# Side-chain swaps in a minibinder against the ribonuclease P protein component

The target was the ribonuclease P protein component.

Target sequence: MRAYDSLRGRREFALVLRRGRKADAGGLTVFAFQAPRAPRRCKVGFILTKKVGNAVERNRFRRRCKCIFDQADTGERGHWYVVHATPPAIGLRFAPLRAALLSAVERSSKRALKTVLPSGST

Starting minibinder sequence: SEEEDAFEEQLQKLFNLIEKAKEQAEGVSPEVVEEKLDKLVDILMDFLERNPNLVDMDFDEEQ

Structure prediction before any mutation:
């Protein structure tokens, strides 16, 4: 049992990229979208180019990020995330990777909430 | 890996264009900006889907 679900297909990736907001940390970019449905486990997807490493290195990076998302509900309920990495992020050890991922997740989620809640202030 | 570098550069450019368009949508006529955003996201998705040997995108449908 995991603390997150995976994004599925073009439509869900496109929604996060279209409607979400991004934040950067430690060579990571995280896009966050607050889905309008009832609070459910967060969803996570990845965009990793060959620039960041070979298939083994890219798979290792995904596994490490998934491990972090499985810890202590790293992502917020009701949010969908897309994670993109550049070479500095691939080279991080686990603790700095976790810190960067949590930072980017938190900041992108805050930006996404501001976008969704236009409570009458400009 | 000049092709890989160029692919990543184009991807970053698309990310930045989309983010800038979202900032514009917050302050100006939204109909024009919303159409621009829809087009940019479609271009980005096609770019990713047409290049599976340069980028990993969908990975959790396997058994």
């Amino acid at each position: 049992m995991r603390a997150y679900d995976s994004l599925r297909g073009r439509r869900e990736f496109a929604l996060v990229l279209r409607r979400g907001r991004k934040a950067d940390a430690g060579g990571l970019t995280v896009f966050a979208f607050q889905a309008p449905r009832a609070p459910r486990r967060c969803k996570v997807g990845f965009i990793l180019t060959k620039k960041v490493g070979n298939a083994v290195e890219r798979n290792r990076f995904r596994r490490r990020c998934k491990c972090i998302f499985d810890q202590a509900d790293t992502g917020e309920r009701g949010h969908w995330y897309v994670v993109h990495a550049t070479p500095p992020a691939i080279g991080l050890r686990f603790a700095p990777l976790r810190a960067a991922l949590l930072s980017a997740v938190e900041r992108s989620s805050k930006r996404a909430l501001k976008t969704v809640l236009p409570s009458g202030s400009t | 890996s000049e092709e890989e570098d160029a692919f990543e550069e184009q991807l970053q450019k698309l990310f930045n264009l989309i983010e800038k368009a979202k900032e514009q949508a917050e302050g100006v006529s939204p109909e024009v900006v919303e159409e621009k955003l829809d087009k940019l996201v479609d271009i980005l998705m096609d770019f990713l889907e047409r290049n599976p040997n340069l980028v990993d995108m969908d990975f959790d449908e396997e058994q």

All structures and binding outcomes described here were computed, and none was measured experimentally.

## 1. Asp5Tyr and Glu34Asp

Swapping Asp5Tyr in the binder's first helix and Glu34Asp in its second left predicted binding about the same, so the starting design remained the baseline. Tyr5 rested against target Lys51 in place of a salt bridge. The shorter Asp34 lost the bridges to target Arg18 and Arg19, suggesting that these ion pairs were dispensable.

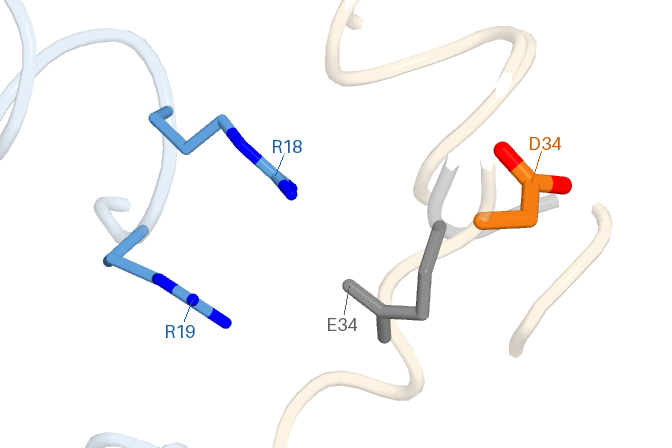
Glu34Asp is shown near target Arg18 and Arg19, with the old side chain gray, the new one orange and target residues blue. Throughout, dashed lines are the polar contacts of just the one model drawn; a bond that most other predictions lack is treated as absent in the text.

## 2. Leu11Phe and Glu61Ile

Leu11Phe in the first helix, with Glu61Ile in the tail, gave a poorer predicted binder and was discarded. Phe11 pressed against target Ile47, Thr49 and His84, which leucine had only grazed, while Ile61 lost a faint contact with target Arg8. Binder Glu8 also lost its hydrogen bond to His84, and binder Glu19 its salt bridges. The larger ring may have displaced the helix, although its effect was not isolated.

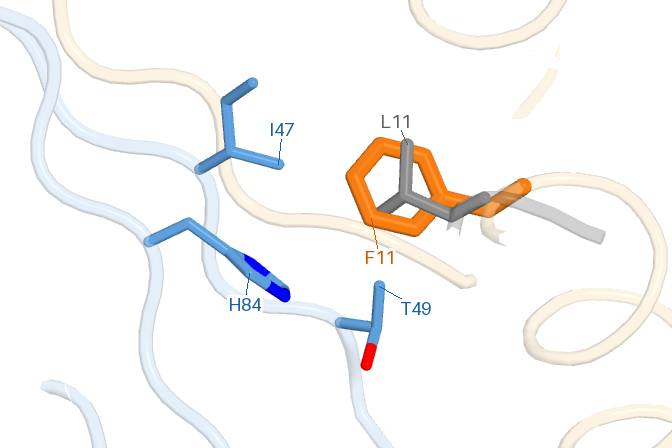
Leu11Phe is shown with target Ile47, Thr49 and His84.

## 3. Glu8His and Met57Val

Predicted binding was stronger with Glu8His in the first helix and Met57Val in the binder's strand, and this candidate became the baseline. His8 gave up glutamate's hydrogen bond to target His84, kept the one to Thr49, and lay against Thr49, Lys51 and Thr86. Val57 added target Ile47 to the existing Phe13 contact.

Next to it, binder Asp58 gained a backbone hydrogen bond with target Phe46 and a salt bridge with Arg62. Valine favors extended backbones and may have improved strand pairing, but either swap could have driven the gain.

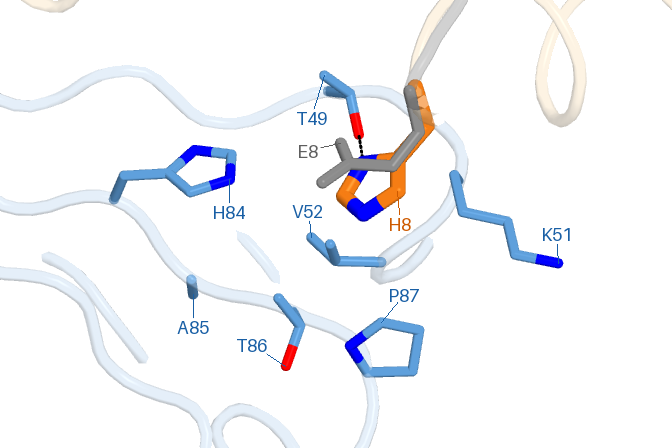
Glu8His is shown among target Thr49, Lys51, His84, Thr86 and their neighbors.

## 4. Glu4Ala and Val55Ala

The candidate with Glu4Ala in the first helix and Val55Ala in the strand was computed to be neutral and was not kept. Ala4 still met target Lys50, and Ala55 still met target Thr49. A methyl group apparently sufficed for both contacts.

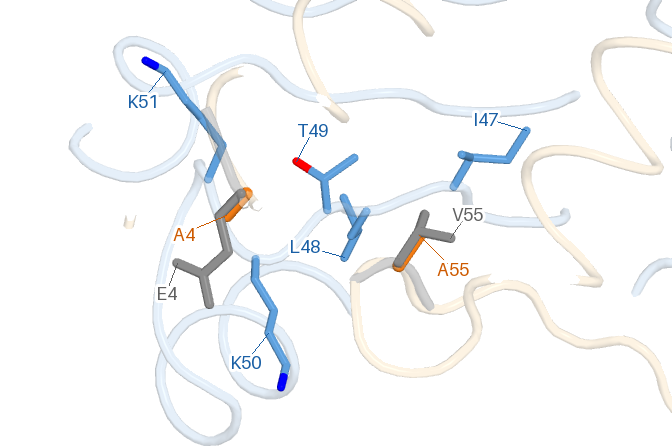
Val55Ala and Glu4Ala are shown beside target Ile47 through Lys51.

## 5. Leu37Ile and Glu49Asp

Leu37Ile and Glu49Asp, both in the second helix, were together predicted to be harmless, and the baseline stood. Ile37 drew back from target Arg18. Asp49 no longer lay along target Arg10 but preserved the salt bridge, so a shorter acid could still reach it.

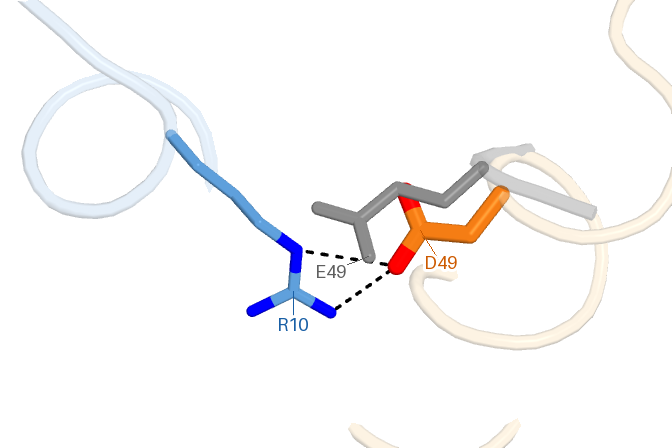
Glu49Asp is shown with target Arg10.

## 6. Lys22Leu and Asp56Asn

Combining Lys22Leu in the first helix with Asp56Asn in the strand caused a large predicted loss, and both were dropped. Binder Lys22 had hydrogen-bonded to the backbone of target Leu17 and Gly20, where a helix ends. Leucine has no side-chain donor and simply leaned on target Arg21.

Asn56 kept the backbone pairing with target Leu48, but traded salt bridges to Arg58 and Arg62 for a hydrogen bond to Arg58. Either lost charge could plausibly have been costly.

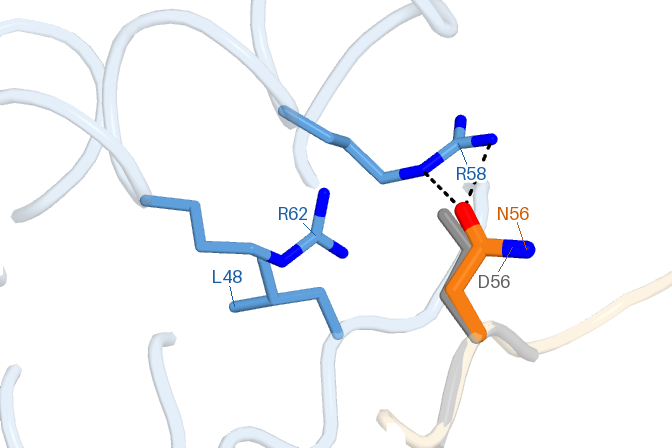
Asp56Asn is shown with target Leu48, Arg58 and Arg62.

## 7. Asp5Pro and Glu19Lys

The first-helix pair Asp5Pro and Glu19Lys was computed to be unfavorable and was set aside. Pro5 lost hold of target Lys51, and proline can also distort a helix. Lys19 exchanged salt bridges with target Arg21 and Arg111 for one with Asp24 and a hydrogen bond to Thr29. These new bonds apparently did not offset the proline, the added positive charge near arginines, or both.

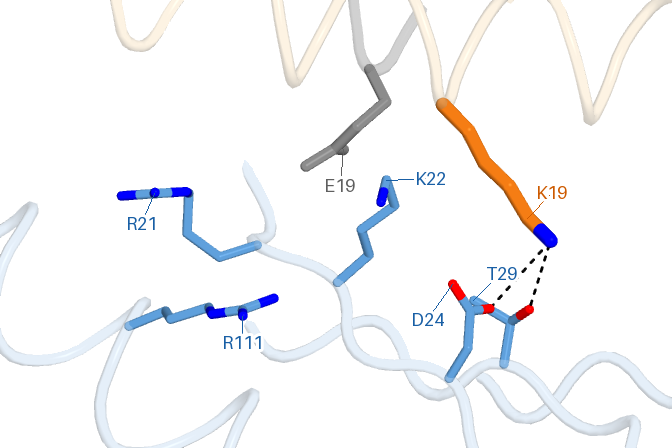
Glu19Lys is shown with target Arg21, Lys22, Asp24, Thr29 and Arg111.

## 8. Glu4Lys, Glu19Tyr and Asp46Gln

Predicted binding hardly moved with Glu4Lys and Glu19Tyr in the first helix and Asp46Gln in the second, so none was retained. Lys4 touched target Lys51 as well as Lys50. Tyr19 stayed against target Lys22 without the bridges to Arg21 and Arg111, and Gln46 lost the bridge to target Arg10. Complementary charge thus seemed optional at these helical sites.

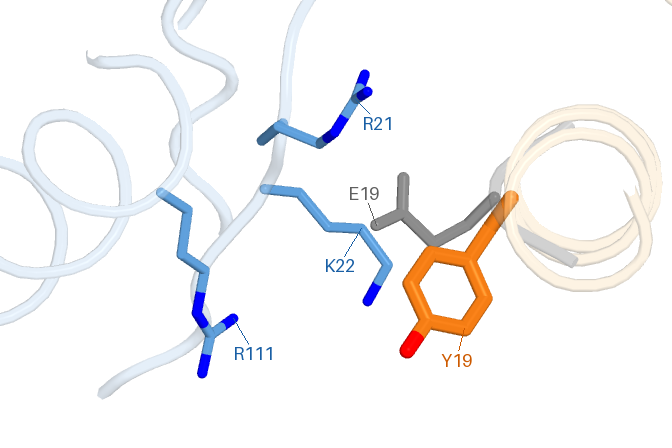
Glu19Tyr is shown with target Arg21, Lys22 and Arg111.

## 9. Glu19Leu, Glu49Ser and Phe59Ala

Glu19Leu and Glu49Ser in the helices, with Phe59Ala just past the strand, produced no clear predicted change, and the baseline was kept. Leu19 retained only the contact with target Lys22, and Ser49 could not form a salt bridge with target Arg10. Ala59 gave up nearly all of the ring's contact with target Gly9, Arg10 and Phe13. The contacts did not explain why so much loss was tolerated.

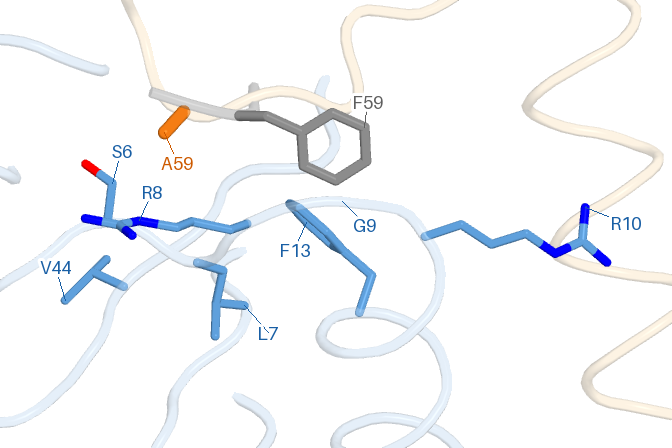
Phe59Ala is shown beside target Ser6 through Arg10, Phe13 and Val44.

## 10. Lys22Gln and Met45Ala

With Lys22Gln in the first helix and Met45Ala in the second, predicted binding was much weaker, and the candidate was rejected. Gln22 bonded to the backbone of target Arg18 and Gly20 rather than Leu17 and Gly20, and lacked a positive charge to complement the helix end. Ala45 vacated the surface that methionine had covered on target Arg10, Phe13 and Ala14.

Both replacements of binder Lys22 had now accompanied large predicted losses, but each came with another plausible cause.

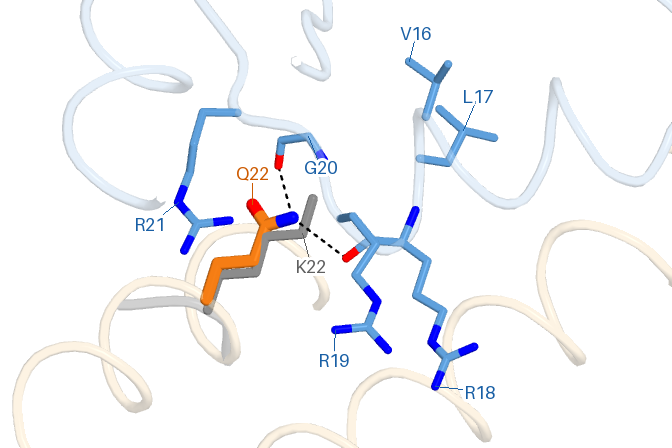
Lys22Gln is shown beside target Val16 through Arg21.

## 11. Gln12Met and Asn16Lys

Gln12Met and Asn16Lys in the first helix yielded a comparable predicted binder and were not carried forward. Met12 replaced a hydrogen bond to target His84 with nonpolar contact against His84 and Thr86, possibly an even trade. Asn16 had only brushed target Lys22, and Lys16 found no lasting partner.

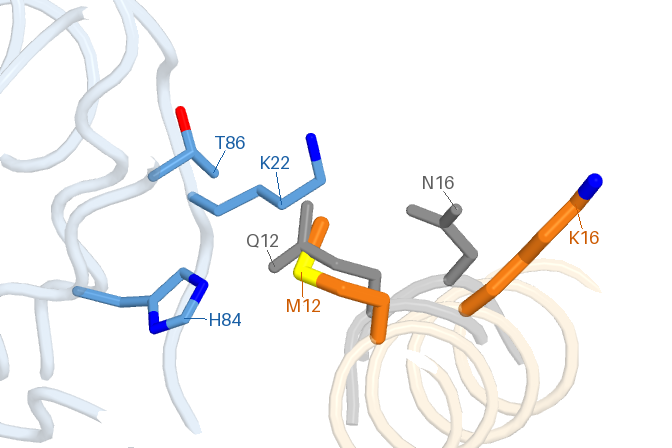
Gln12Met and Asn16Lys are shown with target Lys22, His84 and Thr86.

## 12. Leu37Val and Phe59Tyr

A predicted gain came with Leu37Val in the second helix and Phe59Tyr in the tail, and both entered the baseline. Val37 maintained the contact with target Arg18. Tyr59 kept the ring against target Gly9, Arg10 and Phe13 and also reached Leu7.

Elsewhere, binder Phe15 gained contact with target Ile47, and binder Glu23 formed a bridge to target Arg111. A small adjustment in overall fit may have contributed, since the alanine candidate had suggested that the ring at position 59 was not essential.

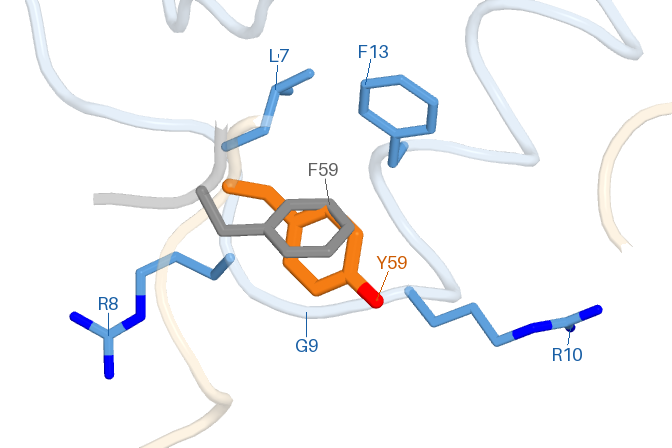
Phe59Tyr is shown with target Leu7 through Arg10 and Phe13.

## 13. Asp5Glu, Glu49Lys and Val57Ala

Asp5Glu and Glu49Lys in the helices, plus Val57Ala in the strand, were jointly predicted to be harmful and were discarded. Glu5 preserved the bridge to target Lys51. Lys49 placed a positive charge beside target Arg10, while Ala57 made only slight contact with target Phe13 and Phe46. Because serine had been tolerated at position 49, repulsion or the reduced bulk at position 57 was a likelier cause than the missing salt bridge.

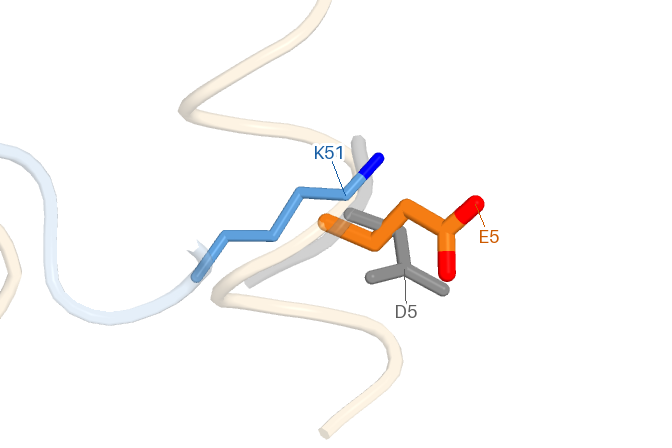
Asp5Glu is shown with target Lys51.

## 14. His8Gln, Glu19Asp and Tyr59Trp

The candidate carrying His8Gln and Glu19Asp in the first helix and Tyr59Trp in the tail was computed to be neutral, leaving the baseline in place. Gln8 lost target Thr86 but hydrogen-bonded to both Thr49 and His84. Asp19 reproduced the glutamate's contacts. Trp59 lost target Leu7, still covered Gly9, Arg10 and Phe13, and added a backbone bond to Gly9. Each site seemed to accept related chemistry.

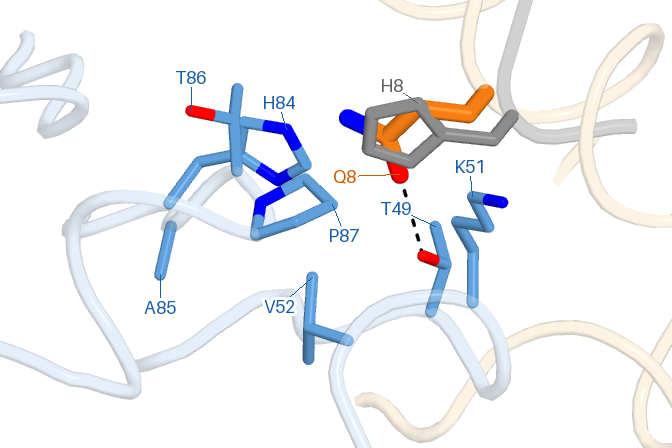
His8Gln is shown among target Thr49, Lys51, His84, Thr86 and their neighbors.

## 15. Asp56Glu, Asp58Glu and Asp60Glu

Asp56Glu, Asp58Glu and Asp60Glu, along the strand and tail, made a better predicted binder, which became the baseline. Backbone bonds to target Leu48, Phe46, Leu7 and Gly9 all persisted. Glu56 kept its bridges to target Arg58 and Arg62 and now lay along Arg58. Glu58 reached Lys66 in addition to Arg62, while Glu60 exchanged contact with Ser6 for a bridge to Arg8.

The extra methylene in each side chain probably let the acids reach more basic residues without disturbing the backbone, though their individual shares were unresolved.

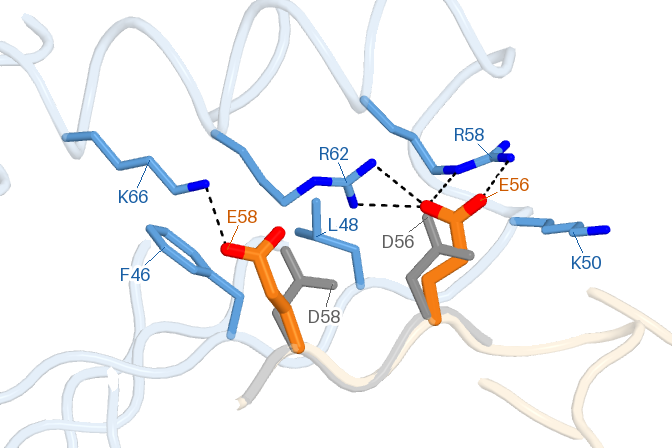
Asp56Glu and Asp58Glu are shown with target Phe46, Leu48, Lys50, Arg58, Arg62 and Lys66.

## 16. Pro30Glu and Asn53Asp

Neither a predicted gain nor a loss followed Pro30Glu, at the start of the second helix, and Asn53Asp, in the loop before the strand. Neither was adopted. Position 30 stayed clear of the target, and Asp53 kept the same backbone-mediated bond to target Lys50. The added negative charges formed no salt bridges, which may explain the result.

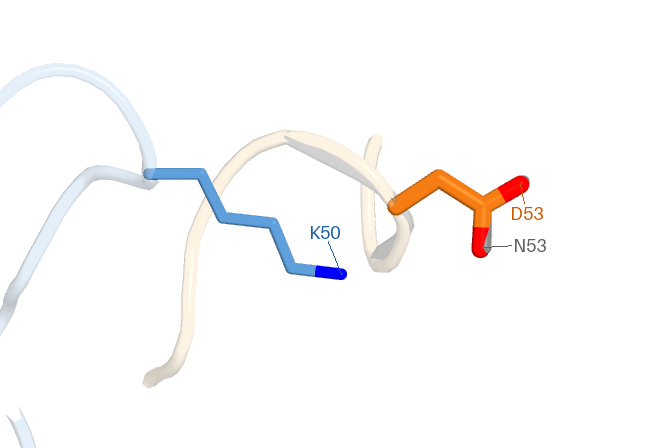
Asn53Asp is shown with target Lys50.

## 17. Leu11Val, Phe15Leu and Lys36Met

Leu11Val and Phe15Leu in the first helix, with Lys36Met in the second, left predicted binding essentially unchanged and were not kept. Val11 settled against target Thr49, which leucine had only skimmed. Leu15 retained target Phe31 and His84 but lost Ile47, and position 36 remained outside the interface. This face of the target's sheet apparently accepted smaller hydrophobic residues.

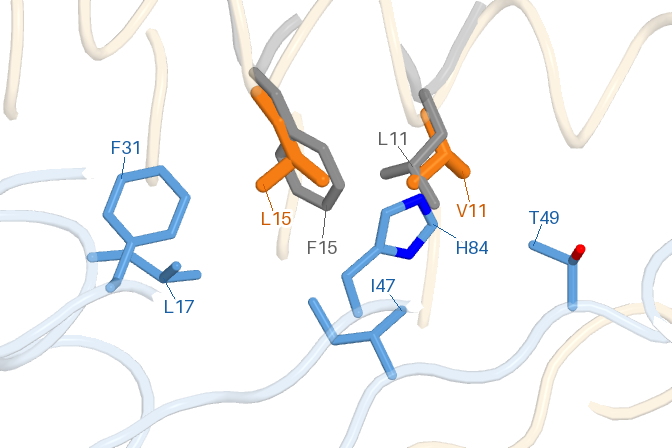
Phe15Leu and Leu11Val are shown with target Leu17, Phe31, Ile47, Thr49 and His84.

## The final design and the target's preferences

Candidate 15 was the best overall, with a confidently modelled interface and much stronger predicted binding than the starting design. It carried Glu8His, Leu37Val, Asp56Glu, Met57Val, Asp58Glu, Phe59Tyr and Asp60Glu.

Final sequence: SEEEDAFHEQLQKLFNLIEKAKEQAEGVSPEVVEEKVDKLVDILMDFLERNPNLVEVEYEEEQ

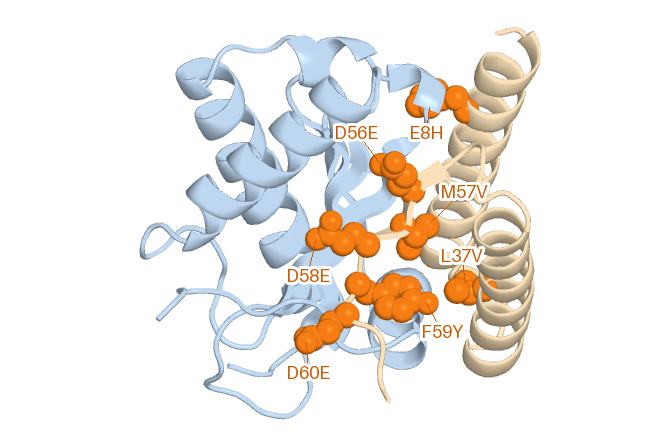
The final complex is shown with the target pale blue, the binder pale orange and the side chains that differ from the start as orange spheres.

Because swaps were always combined, preferences at single positions were inferred. The predictions favored a binder strand paired with target Phe46 and Leu48, with glutamates at binder positions 56, 58 and 60 reaching target Arg58, Arg62, Lys66 and Arg8. Between these acids, they favored valine at position 57 against target Phe13, and accepted tyrosine or tryptophan at 59.

On the binder's helices, the predictions favored keeping Lys22 at the end of the target helix and Met45 against target Arg10, Phe13 and Ala14. Histidine or glutamine suited position 8, a compact aliphatic residue suited 11 and 37, and phenylalanine or leucine suited 15. Acids at positions 4, 5, 19, 46 and 49 appeared replaceable by suitable uncharged residues.

The predictions argued most strongly against the candidates that replaced binder Lys22 while neutralizing position 56 or truncating Met45. They also suggested avoiding proline at position 5, a bulky ring at 11, alanine at 57, and lysine at 19 or 49, where it would sit near the target's arginines.